# Reading a minibinder's interface with RsfS, edit by edit

The target is the ribosomal silencing factor RsfS from Bacillales, a protein that keeps bacterial ribosomal subunits from joining.

Target sequence: MTLDLVEVAKLAVQAAEEKKAVRPVILDIQGLSVIADYFVIASGHSEKQVQSIATGVKDSLEEAGVHVRGVEGYDQGRWVLIDAGDVVIHIFHRDERDFYDLERLWGDAKTVGVQ

The site includes a loop from Gly31 to Asp37, strands bearing Glu72, Trp79 and Leu81, and a helical region with Phe99, Tyr100, Leu105 and Trp106. Facing it is a 94-residue minibinder.

Starting design: HKKKLSPAEAARRRKRQIDALRLLLKKAKENGGNGKVRVDKQFFKTNFTDKSDPGMYDVYEYLSEKFAEAADSGNGYFVYLTIEELEDLLKLLQ

Predicted structure:
């Protein structure tokens, strides 16, 4: 059974929460971008926690049959981008999340409730 | 399927790139910026890969080439953009 895209985003949030990620959110960017339909944004307190969150997310998505096309920034642990096609996951070190302000740049996106 | 972009949707996407370039320009002008700003590859991939009109295509081509040159020099994680480069990129979208 193939997960729909919002379920992929929610799985990423679950995996991030298992690694104690801070404030995971899902942005619904359908119609706002040609590159994806959802962003997942979360943060960790340290570079090592960011790497741990990113690994957890990637592994959970792959176990569910979601193809991960690429990972950027893993080695630095400051901003890891996991490209799962129509769902893109951003794991920030907490100090970097506000600097790039993606949530503001994409502020016309609706948030998806995670529960 | 994302091919049928209304004029209003196209304008919103272009405006988002303008806003992203203005954010970078503000940072390049702040103290400690020394007239340039670091742009991570993730920021490029997230905000500047929409090629749906000629201006956005030109911004994409410029930044893509900067990252390709950085990768050839052994560090493709980020590039620096100057105030002048950012102002020139903004002209492509305005």
């Amino acid at each position: 059974m193939t997960l729909d895209l919002v379920e992929v985003a929610k799985l990423a949030v679950q995996a991030a929460e298992e690694k104690k990620a801070v404030r995971p959110v899902i942005l619904d960017i359908q119609g706002l971008s040609v590159i994806a339909d959802y962003f997942v944004i979360a943060s960790g307190h340290s570079e090592k926690q960011v790497q741990s969150i990113a690994t957890g997310v990637k592994d959970s998505l792959e176990e569910a049959g979601v193809h991960v096309r690429g990972v950027e920034g893993y080695d630095q642990g400051r901003w890891v981008l996991i490209d799962a096609g129509d769902v893109v996951i951003h794991i920030f070190h907490r100090d970097e999340r506000d600097f790039y302000d993606l949530e503001r740049l994409w502020g016309d996106a609706k948030t998806v409730g995670v529960q | 399927h994302k091919k049928k972009l209304s004029p209003a949707e196209a304008a919103r996407r272009r405006k988002r790139q303008i806003d992203a370039l203005r954010l970078l320009l503000k940072k390049a002008k702040e103290n400690g910026g020394n007239g340039k700003v670091r742009v991570d590859k993730q920021f490029f991939k997230t905000n500047f890969t929409d090629k749906s009109d000629p201006g956005m295509y030109d911004v994409y081509e410029y930044l893509s080439e900067k990252f390709a040159e950085a990768a050839d020099s052994g560090n493709g994680y980020f590039v620096y953009l100057t105030i002048e480069e950012l102002e020139d990129l903004l002209k492509l979208l305005q």

However plausible they look, all structures and binding effects here are computed, not measured. Each variant makes one edit to the current lead, initially the starting design, and is compared with it.

## 1. Glutamine 42 to proline

Q: The binder's Gln42, in helix 2, lies against the target's Glu72, Trp79 and Leu81 and hydrogen-bonds to the Trp79 backbone. Is binding lost with proline here?

A: Yes, predicted binding declines. Proline still meets Trp79 and Leu81 but leaves Glu72, and the binder's Lys27 and Asp40 also lose hydrogen bonds. A likely cause is that proline cannot supply glutamine's bond to Trp79.

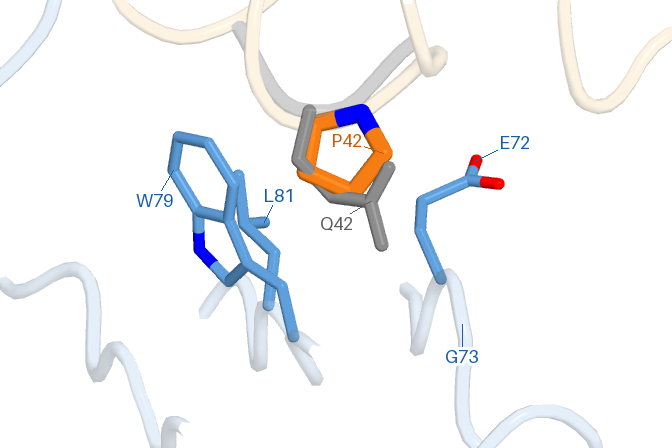
Glutamine 42 to proline beside the target's Glu72, Trp79 and Leu81, with the old side chain gray, the new one orange and target residues blue. Each close-up shows one of several predicted models, with close polar atoms joined by dashes; some don't hold up in repeat predictions, and the text doesn't count them.

## 2. Threonine 49 to tryptophan

Q: The binder's Thr49, in a loop, only grazes the target's Ile35. If it became tryptophan, would binding suffer?

A: No, it is predicted to hold steady. The large ring settles against Ile35, but this peripheral contact apparently adds little, and the edit is not kept.

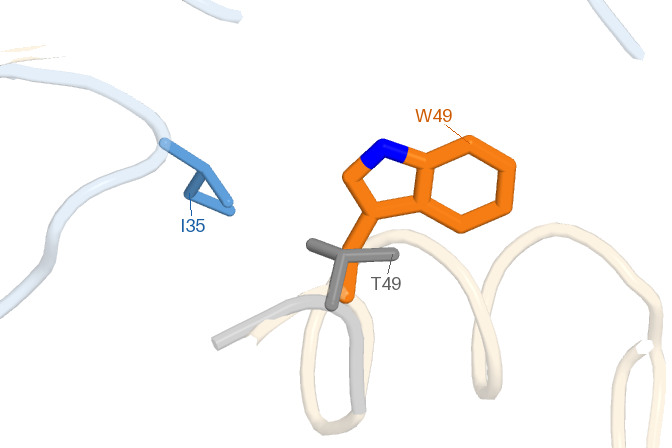
Threonine 49 to tryptophan, with the target's Ile35.

## 3. Alanine 20 to methionine

Q: The binder's Ala20, in helix 1, rests on the target's Leu105. How does methionine here change affinity?

A: The prediction is that it lowers it. Methionine reaches Trp106 as well as Leu105, and the binder's Lys3 gains a salt bridge to the target's Asp37, but Gln42 slips off the target's Glu72. The longer side chain may nudge a closely fitted helix out of place.

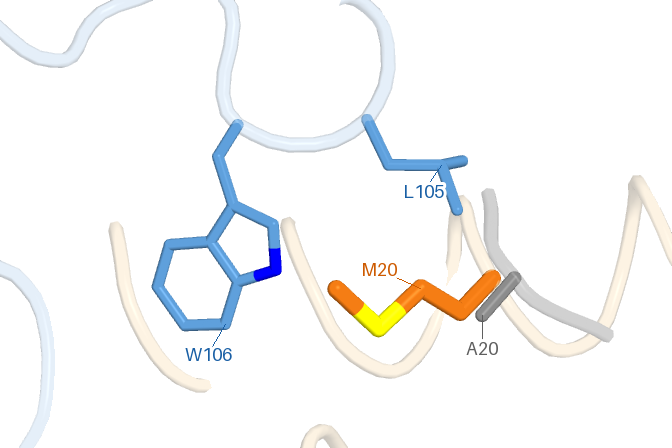
Alanine 20 to methionine, with the target's Leu105 and Trp106.

## 4. Phenylalanine 43 to leucine

Q: The binder's Phe43, in helix 2, nestles among the target's Trp79, Tyr100 and Leu105. Would leucine be a step backward?

A: No, in the model it is more like standing still. Leucine keeps Trp79 and Tyr100 but misses Leu105, while the binder's Thr46 and Asn47 shed some contacts. A smaller hydrophobic group seems sufficient, though with no gain, phenylalanine stays.

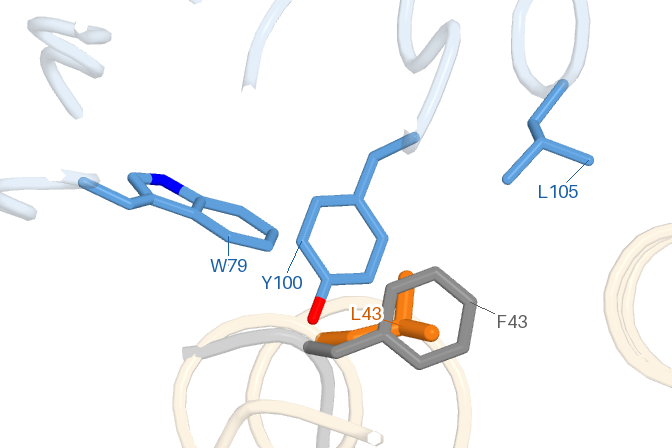
Phenylalanine 43 to leucine, with the target's Trp79, Tyr100 and Leu105.

## 5. Lysine 2 to tyrosine

Q: The binder's Lys2, in the N-terminal loop, touches the target's Val34 and forms a salt bridge with Asp37. Is binding lost with tyrosine?

A: No, predicted binding is preserved. Tyrosine finds no lasting contact, and the binder's Asp50 leaves Val34 too. An exposed salt bridge competes with water, which may explain why this one is worth so little. The lead is unchanged.

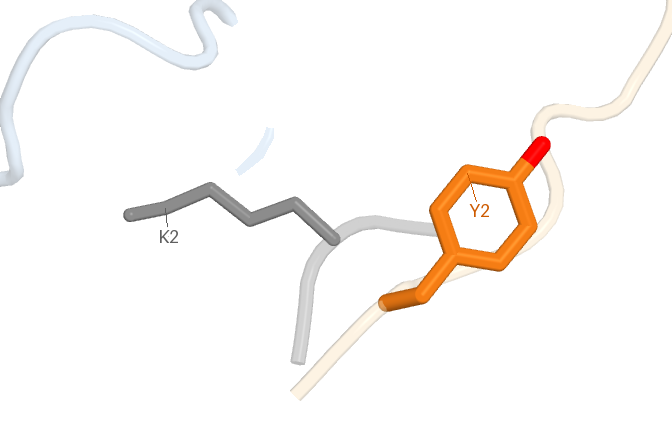
Lysine 2 to tyrosine, with the old binder laid onto the new pose and no target residue near enough to draw.

## 6. Glutamine 42 to serine

Q: The binder's Gln42 spans the target's Glu72, Trp79 and Leu81 and bonds to the Trp79 backbone. If it became serine, would binding suffer?

A: Yes, it is expected to suffer. Serine touches Trp79 and Leu81, but the Glu72 contact and backbone bond disappear, as does the bond from the binder's Lys27 to the target's Phe99. Serine is polar but probably too short to stand in for glutamine.

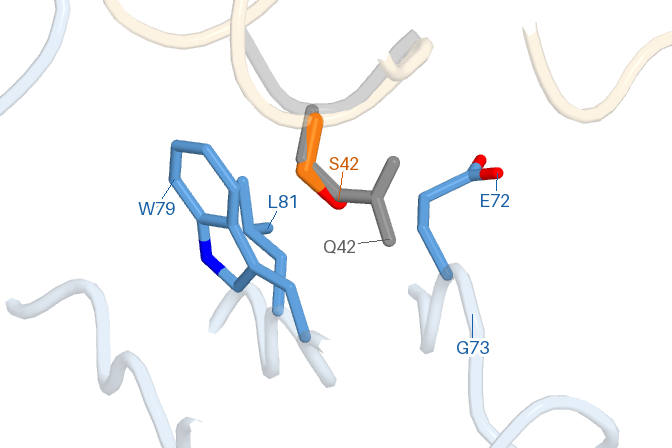
Glutamine 42 to serine, with the target's Glu72, Trp79 and Leu81.

## 7. Arginine 13 to tyrosine

Q: The binder's Arg13, in helix 1, lies along the target's Leu32 and Ser33 and hydrogen-bonds to the Leu32 backbone. How does tyrosine change affinity?

A: By prediction, it leaves it about the same. Tyrosine covers Leu32 through Val34 and bonds to the backbone of Ser33 and Val34. However, the binder's Asp50 loses Val34, and its Asp40 ends up near the target's like-charged Glu96. Gains and losses may cancel, and arginine stays.

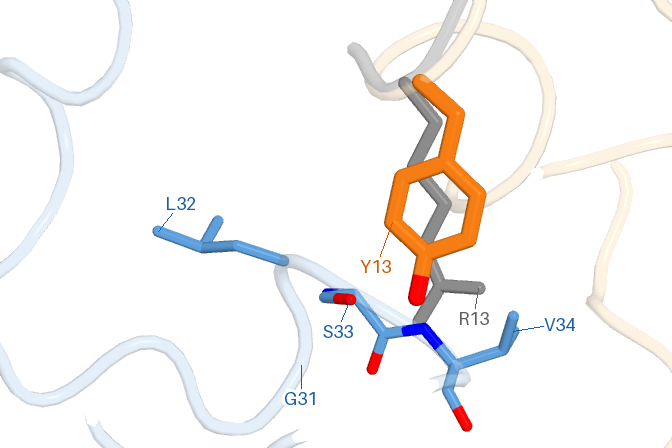
Arginine 13 to tyrosine, with the target's Leu32, Ser33 and Val34.

## 8. Leucine 23 to tyrosine

Q: The binder's Leu23, in helix 1, just brushes the target's Phe99, Tyr100 and Leu105. Would tyrosine be a step backward?

A: Yes, modelled binding worsens. Tyrosine presses against Phe99 and Tyr100 and hydrogen-bonds to the Phe99 backbone, while the binder's Lys27 loses its bond to that backbone. The edit may merely trade one bond for another while crowding the helix.

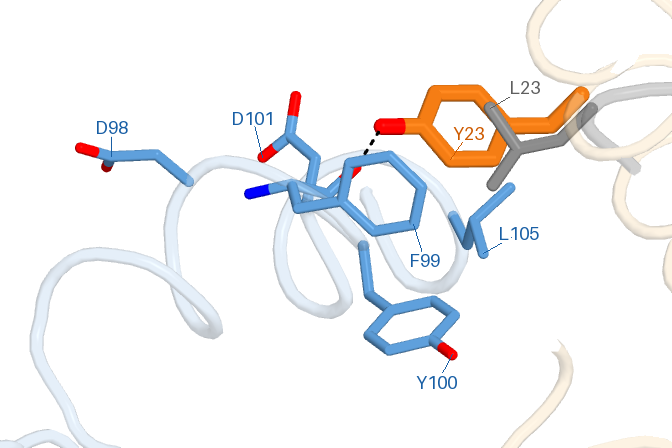
Leucine 23 to tyrosine, with the target's Phe99, Tyr100 and Leu105.

## 9. Phenylalanine 43 to proline

Q: The binder's Phe43 fills the space between the target's Trp79, Tyr100 and Leu105. Is binding lost with proline?

A: Yes, predicted binding falls sharply, and the variant cannot be placed reliably on the target, so its contacts are unknown. Since leucine is tolerated, losing the aromatic ring is unlikely to be the whole explanation. Proline offers less hydrophobic bulk and may distort helix 2.

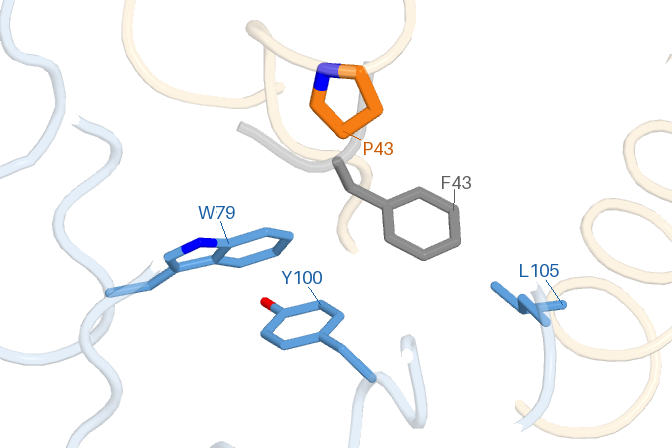
Phenylalanine 43 to proline, with the variant laid onto the earlier design's pose beside the target's Trp79, Tyr100 and Leu105.

## 10. Glutamine 42 to valine

Q: The binder's Gln42 combines a bond to the target's Trp79 backbone with contacts to Glu72, Trp79 and Leu81. If it became valine, would binding suffer?

A: Yes, and severely in the prediction. Valine touches the same residues but cannot make the hydrogen bond, which suggests that touching them is not enough. The binder's Lys27, Asp40 and Asp50 lose interactions too, though the contacts do not fully explain so large a drop.

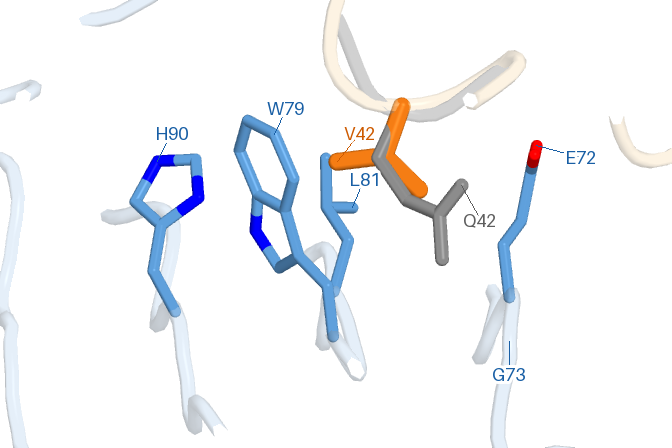
Glutamine 42 to valine, with the target's Glu72, Trp79 and Leu81.

## 11. Aspartate 40 to proline

Q: The binder's Asp40, in the strand just before helix 2, touches and hydrogen-bonds to the target's Tyr100. How does proline change affinity?

A: The model says it raises it, and this variant becomes the current lead. The hydrogen bond is gone, but proline lies against both Tyr100 and Trp79. Its nonpolar ring probably suits these aromatics better than a charge does, and it may also steady the backbone leading into the helix.

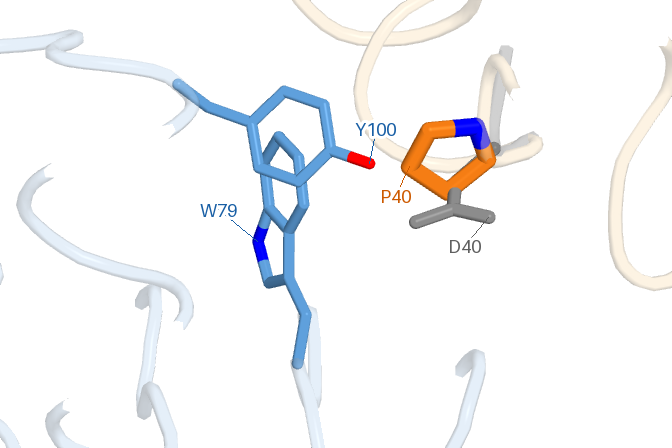
Aspartate 40 to proline, with the target's Trp79 and Tyr100.

## 12. Aspartate 19 to proline

Q: The binder's Asp19, within helix 1, makes only glancing contact with the target's Leu105. Would proline be a step backward from the new lead?

A: Yes, computed binding worsens. Proline likewise skims Leu105, but the binder's Arg16 loses both its contact and its backbone bond with that residue, and small gains elsewhere do not compensate. Lacking a backbone NH, proline probably disturbs the helical turn that positions Arg16.

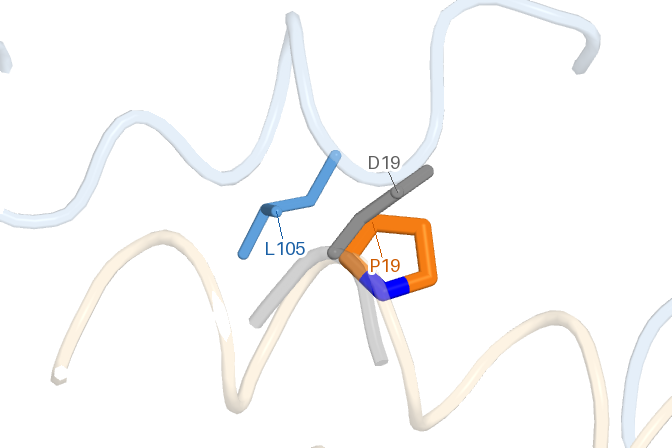
Aspartate 19 to proline, with the target's Leu105.

## 13. Glutamine 42 to tryptophan

Q: In the current lead, Gln42 still meets the target's Glu72, Trp79 and Leu81 and bonds to the Trp79 backbone. Is binding lost with tryptophan?

A: Yes, predicted binding declines steeply. The ring keeps Trp79 but turns toward Phe92 and Tyr100, giving up Glu72, Leu81 and the backbone bond. The binder's Thr46 also leaves the target's His90. Tryptophan seems too bulky for glutamine's niche.

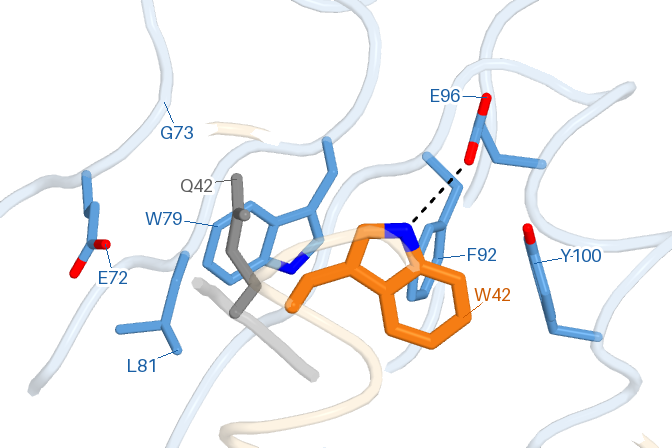
Glutamine 42 to tryptophan, with the target's Glu72, Trp79, Leu81, Phe92 and Tyr100.

## 14. Alanine 70 to serine

Q: The binder's Ala70, in helix 3, has no lasting contact with the target. If it became serine, would binding suffer?

A: No, predicted binding actually improves, and this variant, which retains Pro40, becomes the current lead. Serine makes no lasting contact either. Elsewhere, the binder's Asp50 gains hydrogen bonds to the target's Ser33 and Val34 backbone, and Lys45 settles against Glu72. Meanwhile the binder's Arg13 draws away from Leu32 and Ser33, and Arg16 loses its salt bridge to Asp108. The effect is presumably indirect, and the contacts do not reveal its cause.

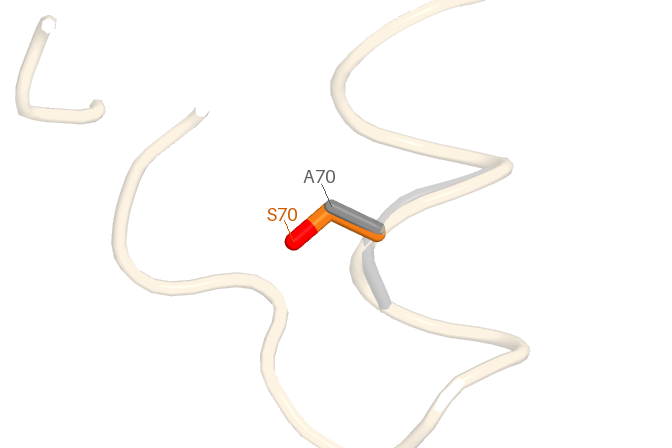
Alanine 70 to serine, with no target residue near enough to draw.

## 15. Lysine 3 to arginine

Q: The binder's Lys3, in the N-terminal loop, has no stable partner on the target. How does arginine change affinity?

A: It is predicted to leave it essentially unchanged. Arginine keeps the charge and only skims the target's Gly31 and Val34, probably too lightly to matter. The edit is not kept.

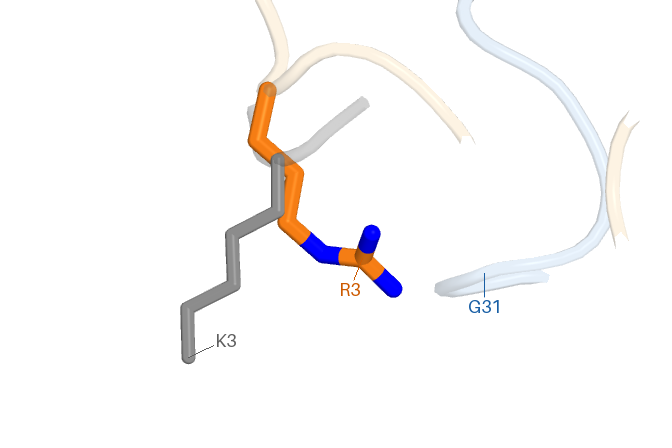
Lysine 3 to arginine, with the target's Gly31.

## 16. Lysine 2 to methionine

Q: The binder's Lys2 now touches the target's Val34, bonds to its backbone and forms salt bridges with Asp37 and Asp86. Would methionine be a step backward?

A: No, the prediction is closer to standing still, and the lead remains. Methionine holds no lasting contact, and the binder's Asp50 loses its hydrogen bonds, while Arg16 regains the target's Asp108. As with tyrosine, the result suggests that this terminal contact is dispensable.

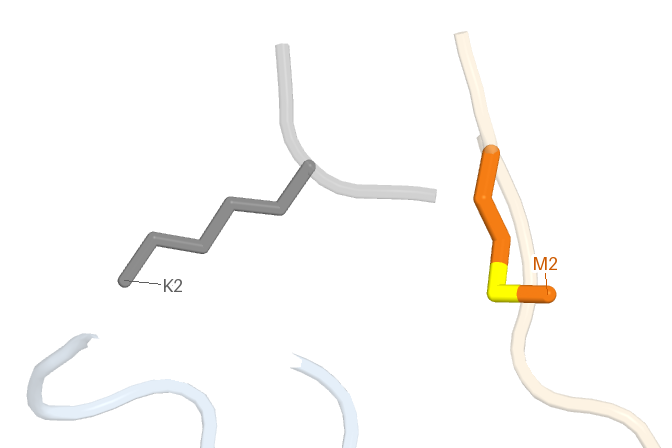
Lysine 2 to methionine, with the old binder laid onto the new pose and no target residue near enough to draw.

## What RsfS wants from a binder

The best design carries aspartate 40 to proline and alanine 70 to serine. Its predicted binding is far better than the starting design's, and its interface is modelled with confidence.

Final design: HKKKLSPAEAARRRKRQIDALRLLLKKAKENGGNGKVRVPKQFFKTNFTDKSDPGMYDVYEYLSEKFAESADSGNGYFVYLTIEELEDLLKLLQ

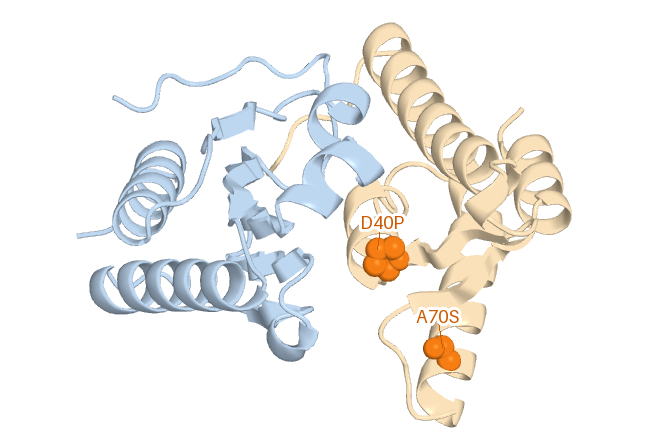
The final complex, with the target pale blue, the binder pale orange and the side chains changed from the start as orange spheres.

The predictions favor a binder centered on the target's Trp79, Tyr100 and Leu105. Position 42 is best left as glutamine, whose hydrogen bond to the Trp79 backbone is lost in every substitution tried. Position 43 wants a hydrophobic side chain, phenylalanine or leucine, and position 40 prefers proline to aspartate against the aromatics. The binder's Lys45, Thr46 and Asn47 extend this patch toward the target's Glu72, His90 and Trp106, though they are untested by edits.

In helix 1, Arg16, Ala20 and Leu23 meet the target's Leu105, and the predictions favor alanine over methionine at 20 and leucine over tyrosine at 23. Away from the interface they favor serine at 70, for unclear reasons. Binder positions 2, 3, 13 and 49, near the target's Gly31 to Asp37 loop, accept the edits tried without benefit.

The changes to avoid, according to the predictions, are replacing Gln42, enlarging the side chains at 20 or 23, and placing proline in the helices at 19, 42 or 43. Here, a side chain that touches more of the target does not necessarily improve predicted binding.